The target is the chaperone NapD from Sutterella, or possibly one domain of it.

Target sequence: MNYSSVVITLAAGAESRALKALSALEGLEVHHVDEASRRVVAVIEAETTGLEADVFERIRRTEGVIDVSLHAHYFEDEAATE

Starting nanobody, numbered sequentially along the chain: QVQLQESGGGLVQAGGSLRLSCAVSGSTSGVLSYDWYRQAPGKQRELVASLFIGLPPSYADSVKGRFTITRDNAKNTVYLQMNSLKPEDTAVYYCHALKIRLGRLPGAEDYWGQGTQVTVSS

The two are predicted to dock like this:
């Protein structure tokens, strides 16, 4: 399992529609919305790096999304399952 | 799992300064933010400062311009520099981390330190 932390920038005036669409994307989990800067902290979860790239592209194509920036990549951590 | 341990609290005169430290140990993979909260007697716990991955620091209005959150990656330590302290800043200060669940159910988990007392006398 692969995980990517991303920051997604939303267009002014499109925040609600973009957030609704992003919340419906399979393989994406929204964790924080910074309203002042219109940026969203989210995590991509996918079984392969190819599937991660597919989710990343879907985010980029979402109406109201003007930028997607990758900040961290993680592999499955079995120690975290305790 | 991540463990958080605060230090640097104490008694200080109004107008003074303190620097709180939060030593971070354990697995930090998947941490999305480090934050400081505080809880005064008889009040609800409130967010004071927040550091999310990829965002600039953010602050509660009551501390903006007086407090600064920073992280030292080499020391695995998060700091809260508190300047121009006021009696209303008296509280127990808690370090907090938000960490995603890797290889488990979707979501994120909250991790808390035990807290450090800050007392500001007039």
């Amino acid at each position: 399992m692969n995980y990517s932390s991303v920051v997604i920038t939303l267009a002014a005036g499109a925040e609600s529609r973009a957030l609704k669409a992003l919340s419906a994307l399979e393989g994406l989990e929204v964790h924080h919305v910074d309203e002042a800067s219109r940026r969203v902290v989210a995590v991509i979860e996918a079984e392969t790096t190819g599937l991660e790239a597919d989710v990343f592209e879907r985010i980029r194509r979402t109406e109201g999304v003007i930028d997607v920036s990758l900040h961290a990549h993680y592999f499955e951590d079995e120690a975290a399952t305790e | 799992q991540v463990q958080l341990q605060e230090s640097g609290g104490g008694l200080v005169q109004a107008g003074g300064s303190l620097r709180l430290s939060c030593a971070v140990s354990g697995s930090t993979s998947g941490v999305l933010s480090y934050d400081w909260y505080r809880q005064a007697p008889g009040k609800q716990r409130e967010l004071v400062a927040s550091l999310f991955i990829g965002l600039p620091p953010s602050y509660a209005d009551s501390v903006k311009g007086r407090f600064t959150i920073t992280r030292d990656n080499a020391k695995n330590t998060v700091y809260l520099q508190m300047n121009s302290l006021k009696p209303e800043d008296t509280a127990v200060y808690y370090c907090h981390a938000l960490k995603i669940r890797l290889g488990r159910l979707p979501g994120a988990e909250d991790y808390w330190g035990q807290g450090t007392q800050v007392t500001v006398s007039s």

All structures and binding effects here are computed predictions, not laboratory measurements.

## Trial 1: position 29

Does Ser29Asp compromise binding relative to the starting nanobody?

Prediction: No, it improves it.

In the binder's CDR1 loop, Ser29 only grazes target Tyr74, whereas Asp29 rests against it. Binder Gly30 gains a backbone hydrogen bond to that tyrosine, while binder Ile100 loses touch with it. A closer CDR1 fit probably outweighs that loss. This variant becomes the working design.

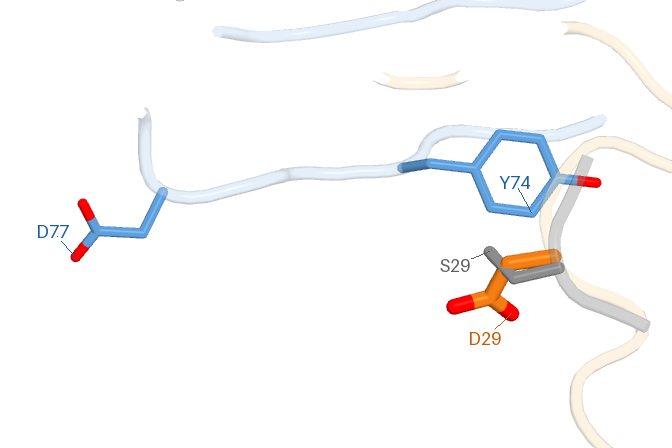
Ser29Asp near target Tyr74 and Asp77, with the old side chain gray, the new one orange and target residues blue. Here and below, any dashes link polar atoms that lie close in one sampled model; the text counts only contacts that most of the models share.

## Trial 2: position 107

Is Gly107Tyr an improvement on the working design?

Prediction: No, a large step backward.

Gly107, in the binder's CDR3, hydrogen-bonds through its backbone to target Glu29. Tyrosine adds bulk and restricts the backbone, but the variant has no reliable modelled placement, leaving the cause unclear. Glycine stays.

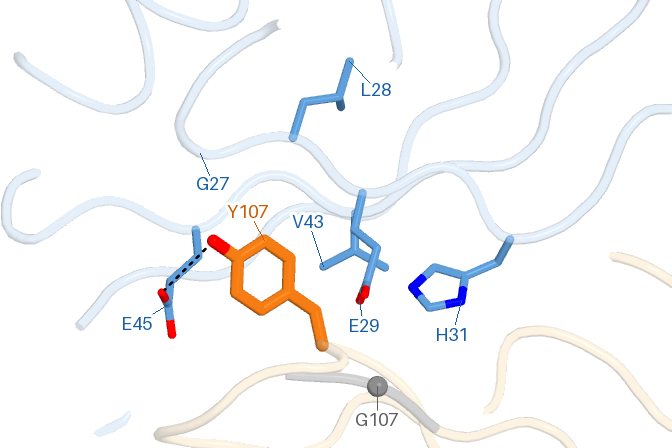
Gly107Tyr near target Glu29, Val43 and Glu45.

## Trial 3: position 100

Is it correct to say that Ile100Ala outperforms the working design?

Prediction: No, performance is on par.

Binder Ile100, in CDR3, lies against target Tyr3, His31 and Val43. Alanine reaches only His31, so the other contacts appear dispensable here. With nothing gained, isoleucine remains.

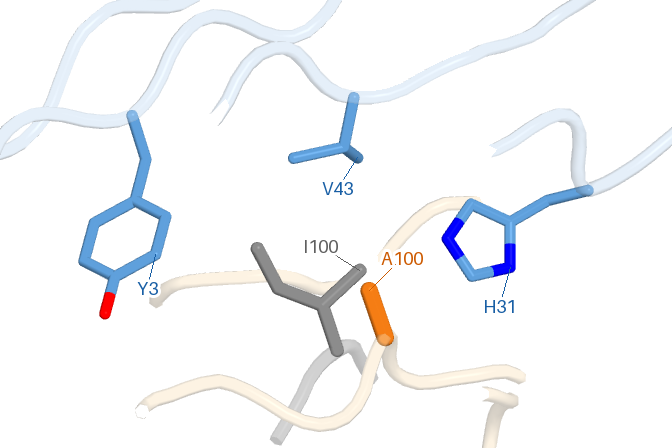
Ile100Ala beside target Tyr3, His31 and Val43.

## Trial 4: position 108

Would Ala108Tyr hurt how the binder sticks to the target?

Prediction: Yes, it should hurt considerably.

Binder Ala108, in CDR3, just brushes target His31. With tyrosine, no dependable binding arrangement emerges, perhaps because the ring lacks room. The mutation is dropped.

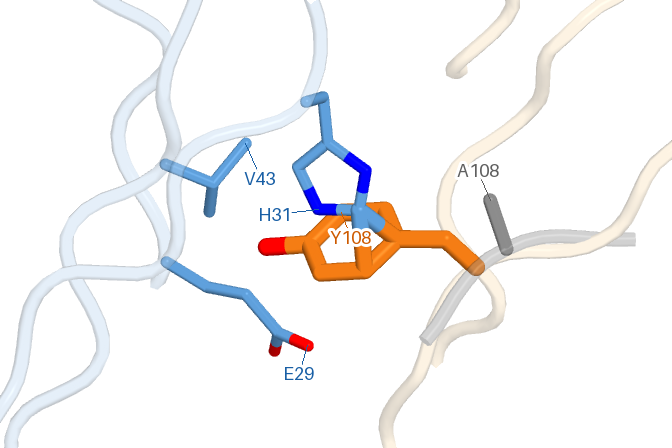
Ala108Tyr near target Glu29, His31 and Val43.

## Trial 5: positions 102, 106 and 107

Does Leu102Ile + Pro106Ala + Gly107Asp strengthen binding?

Prediction: No, binding gets much weaker.

In the working design's CDR3, Leu102 meets target Tyr3, while Pro106 skims target Glu29 and Gly107 hydrogen-bonds to it. The variant cannot be placed reliably. Aspartate may repel Glu29, or losing proline may loosen the loop, but the effects cannot be separated. None is kept.

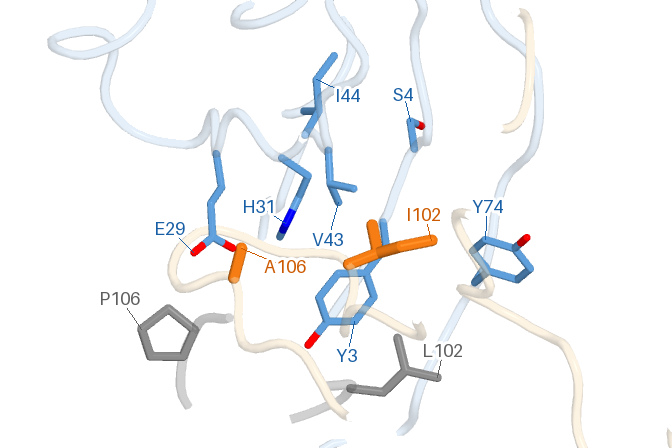
Leu102Ile and Pro106Ala, laid onto the earlier pose, near target Tyr3, Glu29 and Tyr74.

## Trial 6: position 28

Does Thr28Ser gain or lose affinity for the target?

Prediction: Neither; affinity is about unchanged.

Neither residue makes lasting target contact from this CDR1 position, so removing a methyl group plausibly matters little. The binder keeps Thr28.

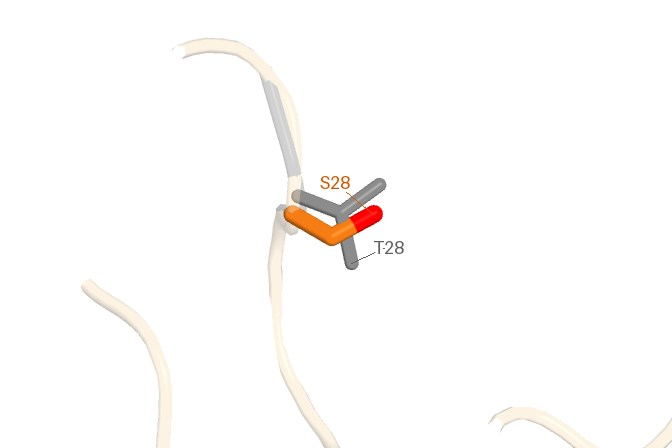
Thr28Ser, with no target residue close enough to draw.

## Trial 7: position 105

Does Leu105Gly compromise binding relative to the working design?

Prediction: No, it is an improvement.

Contacts do not explain this, since neither leucine nor glycine steadily touches the target. Glycine might let the binder's CDR3 bend more comfortably. Gly105 joins Asp29 in the working design.

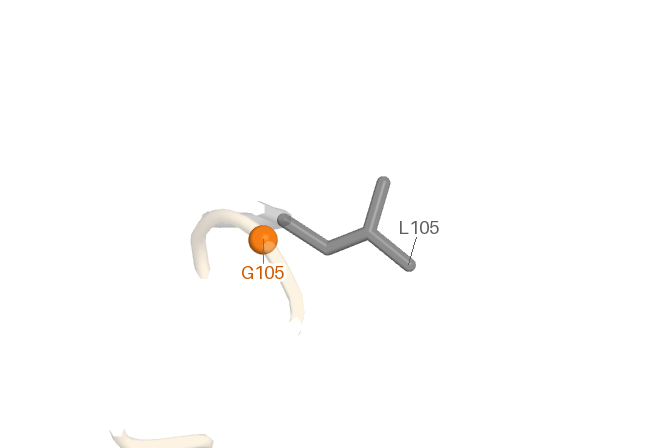
Leu105Gly, with no target residue near enough to show.

## Trial 8: positions 52, 55 and 103

Does Phe52Asp + Leu55Val + Gly103Glu improve on the working design?

Prediction: No, it is a major setback.

In the binder's CDR2, Phe52 covers target His32 and Val41, and Leu55 meets target Arg39 and Val41. In CDR3, Gly103 makes a backbone hydrogen bond to target Tyr3. The variant's position is uncertain. Stripping nonpolar cover from Val41 could be costly, though no mutation can be singled out. All are discarded.

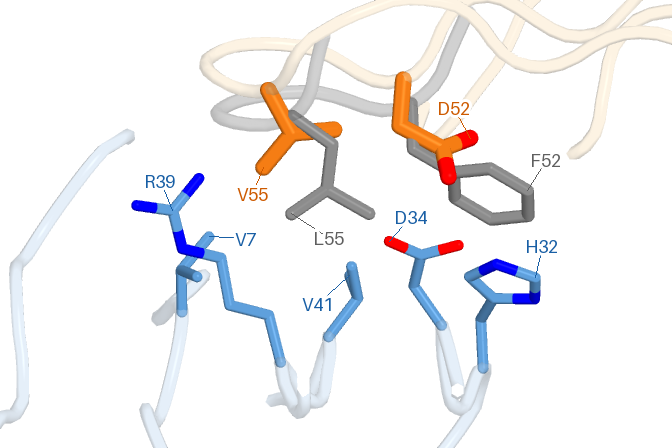
Phe52Asp and Leu55Val, laid onto the earlier pose, near target His32, Arg39 and Val41.

## Trial 9: position 107

With Gly105 in place, is it correct to say that Gly107Tyr outperforms the working design?

Prediction: No, it underperforms by a wide margin.

Binder Tyr107 keeps the backbone bond to target Glu29 and spreads over target Gly27, Leu28, Glu29, Val43 and Glu45. Binder Ala108 gains target His31, and binder Ile100 trades His31 for target Tyr74. However, binder Gly30 and Gly103 lose their backbone bonds to target Tyr74 and Tyr3, respectively, which may outweigh the extra packing. Glycine stays.

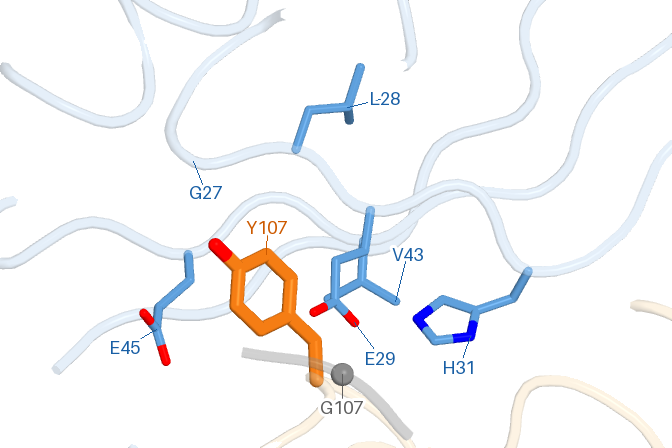
Gly107Tyr, with the old binder laid onto the new pose, near target Gly27, Glu29, Val43 and Glu45.

## Trial 10: positions 53, 106 and 107

Would Ile53Tyr + Pro106Lys + Gly107Asn hurt the binder's hold on the target?

Prediction: Yes, severely.

Binder Ile53, in CDR2, leans on target His71, while binder Pro106 and Gly107 sit by target Glu29. Lysine could in principle pair with that acid, but no trustworthy arrangement emerges to show the new contacts or the cause of the loss. None carries forward.

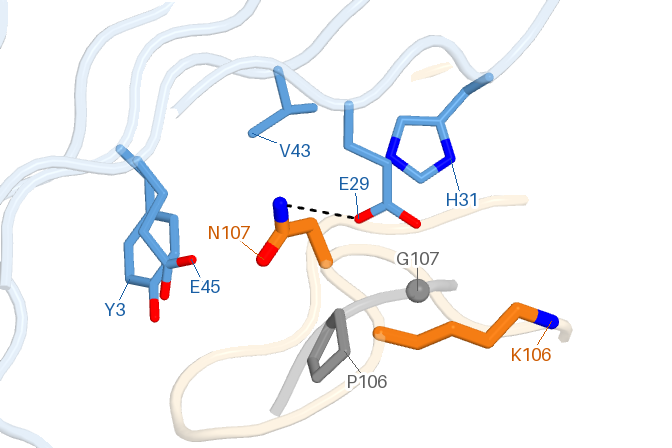
Pro106Lys and Gly107Asn near target Tyr3, Glu29 and Glu45.

## Trial 11: position 55

Does Leu55Met strengthen binding?

Prediction: No, it weakens it sharply.

Methionine retains leucine's contacts with target Arg39 and Val41 and adds target His32, Asp34 and Val40. Binder Leu32 and Ile53 also reach Val41, and binder Gly54 gains a backbone bond to Arg39. These gains do not explain the loss, and show that more contact need not mean a better prediction. Leucine remains.

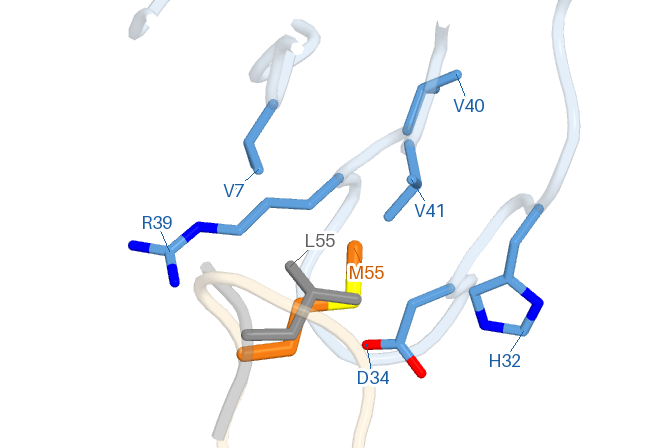
Leu55Met among target His32, Asp34, Arg39, Val40 and Val41.

## Trial 12: position 32

Does Leu32Tyr gain or lose affinity?

Prediction: It loses a great deal.

Binder Leu32, in CDR1, nestles against target His31 and Val43. With tyrosine, the binder docks differently and this residue meets target Leu19 and Val33 instead. The larger, more polar side chain probably does not fit the original site. Leucine is retained.

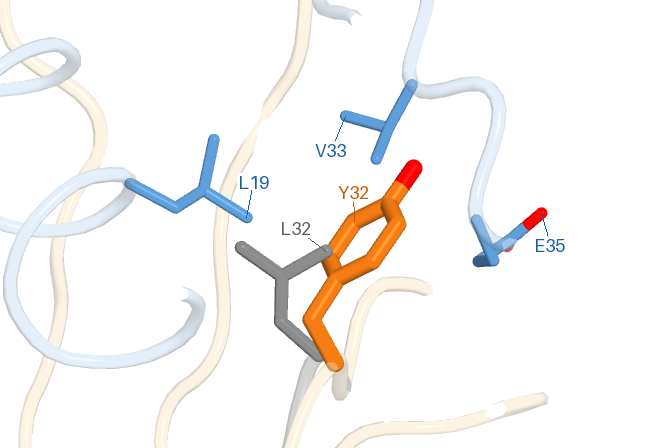
Leu32Tyr, with the old binder laid onto the new pose, near target Leu19, Val33 and Glu35.

## Trial 13: position 54

Does Gly54His compromise binding relative to the working design?

Prediction: Yes, heavily.

Binder Gly54, in CDR2, sits at the fringe of target Val7 and His71. The histidine variant finds no convincing placement; its rigid ring may suit this spot poorly. It is set aside.

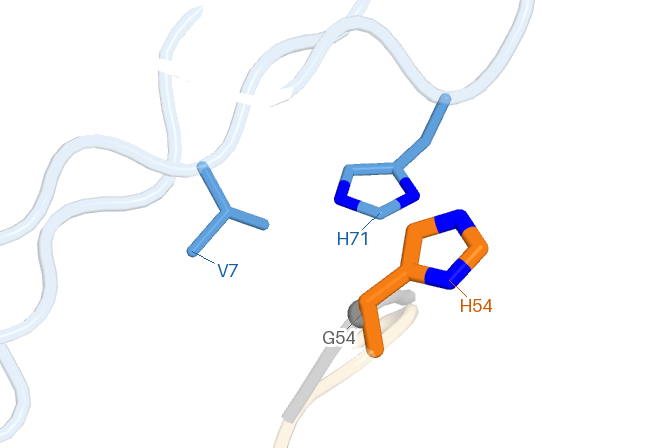
Gly54His beside target Val7 and His71.

## Trial 14: positions 54, 102 and 107

Is Gly54Glu + Leu102Phe + Gly107Tyr an improvement on the working design?

Prediction: Yes, an improvement.

Binder Glu54 presses against target Val7 and His71 and hydrogen-bonds to the histidine. Phe102, like the leucine it replaces, contacts target Tyr3 and Tyr74. Tyr107 covers the same patch as in trial 9, but the backbone bonds from binder Gly30 and Gly103 now survive. Binder Ile53 gains target Val41, Leu55 gains target Asp34, and Ile100 exchanges target His31 for Tyr74.

Because Gly107Tyr alone fares poorly, Glu54, Phe102 or both apparently make the difference. All three enter the working design.

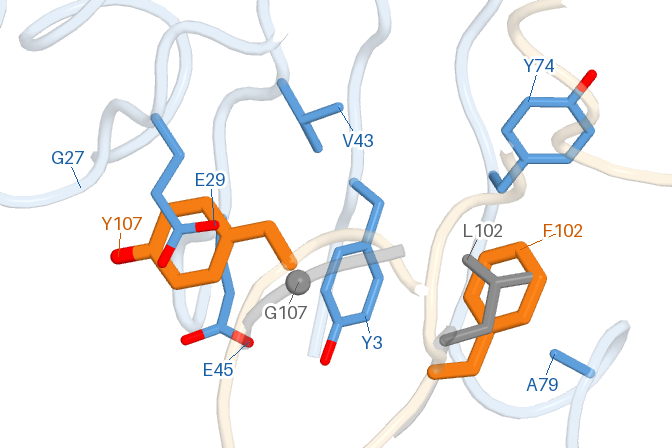
Leu102Phe and Gly107Tyr near target Tyr3, Glu29, Val43, Glu45 and Tyr74.

## Trial 15: position 54

Is it correct to say that Glu54Arg outperforms the working design?

Prediction: No, it falls far short.

Binder Glu54 touches target Val7 and accepts a hydrogen bond from target His71. Arginine is longer, positive and unable to accept that bond, which may be why the variant cannot be positioned with confidence. Glutamate stays.

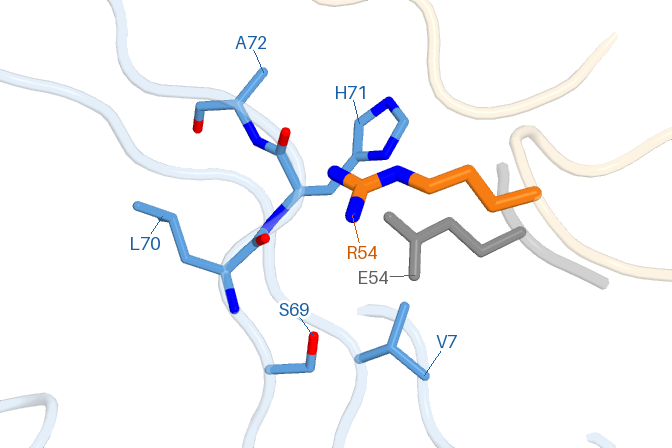
Glu54Arg, laid onto the earlier pose, near target Val7, Ser69 and His71.

## Trial 16: position 109

Would Glu109Gly hurt how the binder sticks?

Prediction: No, likely no real effect.

This CDR3 position has no persistent target contact with either residue, so its charge seems unimportant. The binder keeps Glu109.

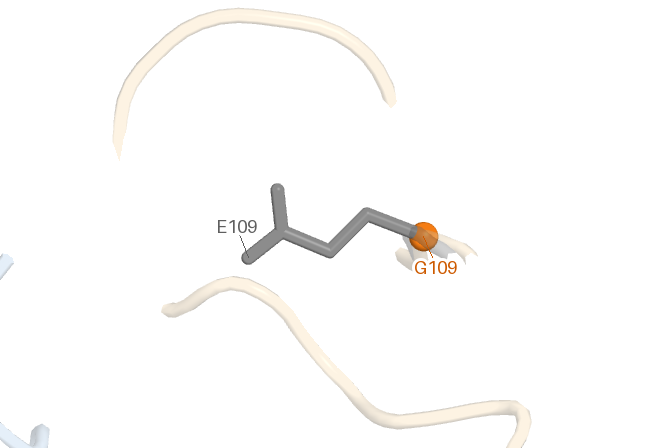
Glu109Gly, with no target residue close enough to draw.

## Trial 17: position 107

Does Tyr107Leu strengthen binding?

Prediction: No, binding gets weaker.

Binder Leu107 preserves the backbone bond to target Glu29 and contacts with Glu29, Val43 and Glu45, but misses target Gly27 and Leu28. In this working design, a broad ring seems to cover the patch better. Tyrosine remains.

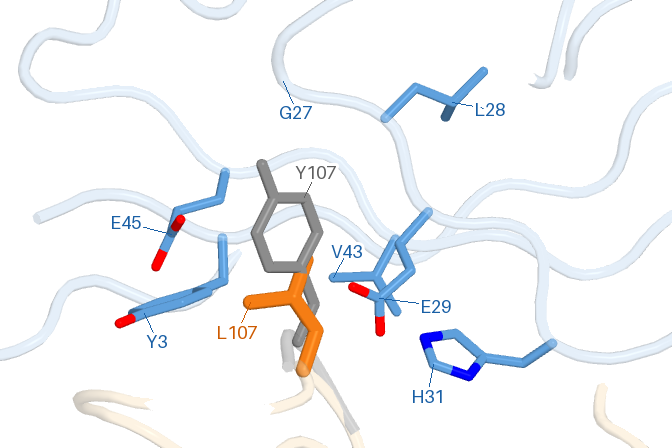
Tyr107Leu near target Gly27, Leu28, Glu29, Val43 and Glu45.

## Trial 18: position 107

Does Tyr107Phe gain or lose affinity?

Prediction: Neither; affinity stays about level.

Binder Phe107 reproduces tyrosine's packing and its backbone bond to target Glu29, suggesting that the ring matters and the hydroxyl adds little. The working design is unchanged.

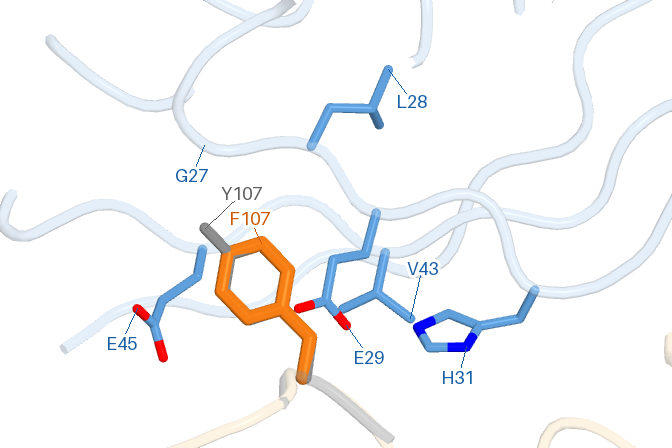
Tyr107Phe near target Gly27, Leu28, Glu29, Val43 and Glu45.

## What the predictions favor

The best design, from trial 14, carries Ser29Asp + Gly54Glu + Leu102Phe + Leu105Gly + Gly107Tyr. It is predicted to bind far better than the starting nanobody, with a confidently modelled interface.

Final sequence: QVQLQESGGGLVQAGGSLRLSCAVSGSTDGVLSYDWYRQAPGKQRELVASLFIELPPSYADSVKGRFTITRDNAKNTVYLQMNSLKPEDTAVYYCHALKIRFGRGPYAEDYWGQGTQVTVSS

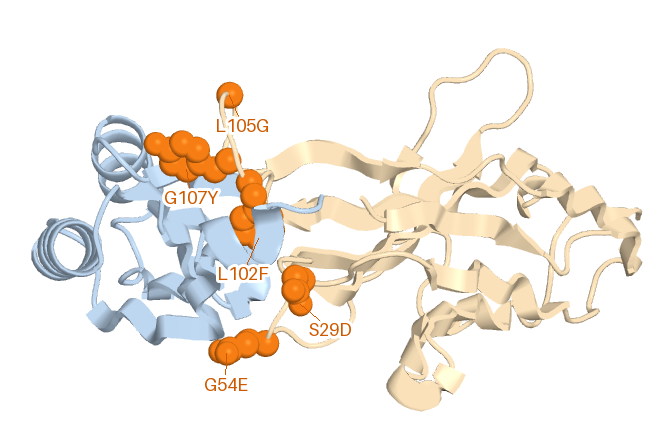
The final complex, with the target pale blue, the binder pale orange and side chains that differ from the start as orange spheres.

The predictions favor nonpolar cover over the target's strands. Binder Leu32 sits on target His31 and Val43, while binder Phe52, Ile53 and Leu55 surround target Val41. Binder Phe102 and the more tolerant Ile100 meet target Tyr3 and Tyr74.

Around these, the models favor binder Asp29 against target Tyr74, binder Glu54 bonded to target His71, and glycine at binder position 105. Backbone hydrogen bonds from binder positions 30, 103 and 107 to target Tyr74, Tyr3 and Glu29, respectively, appear worth preserving. Tyrosine or phenylalanine suits binder position 107, but only in designs that also carry Glu54 and Phe102.

In the binder, the predictions argue against tyrosine at 32 or 108, histidine or arginine at 54, methionine at 55, and introducing Tyr107 on its own.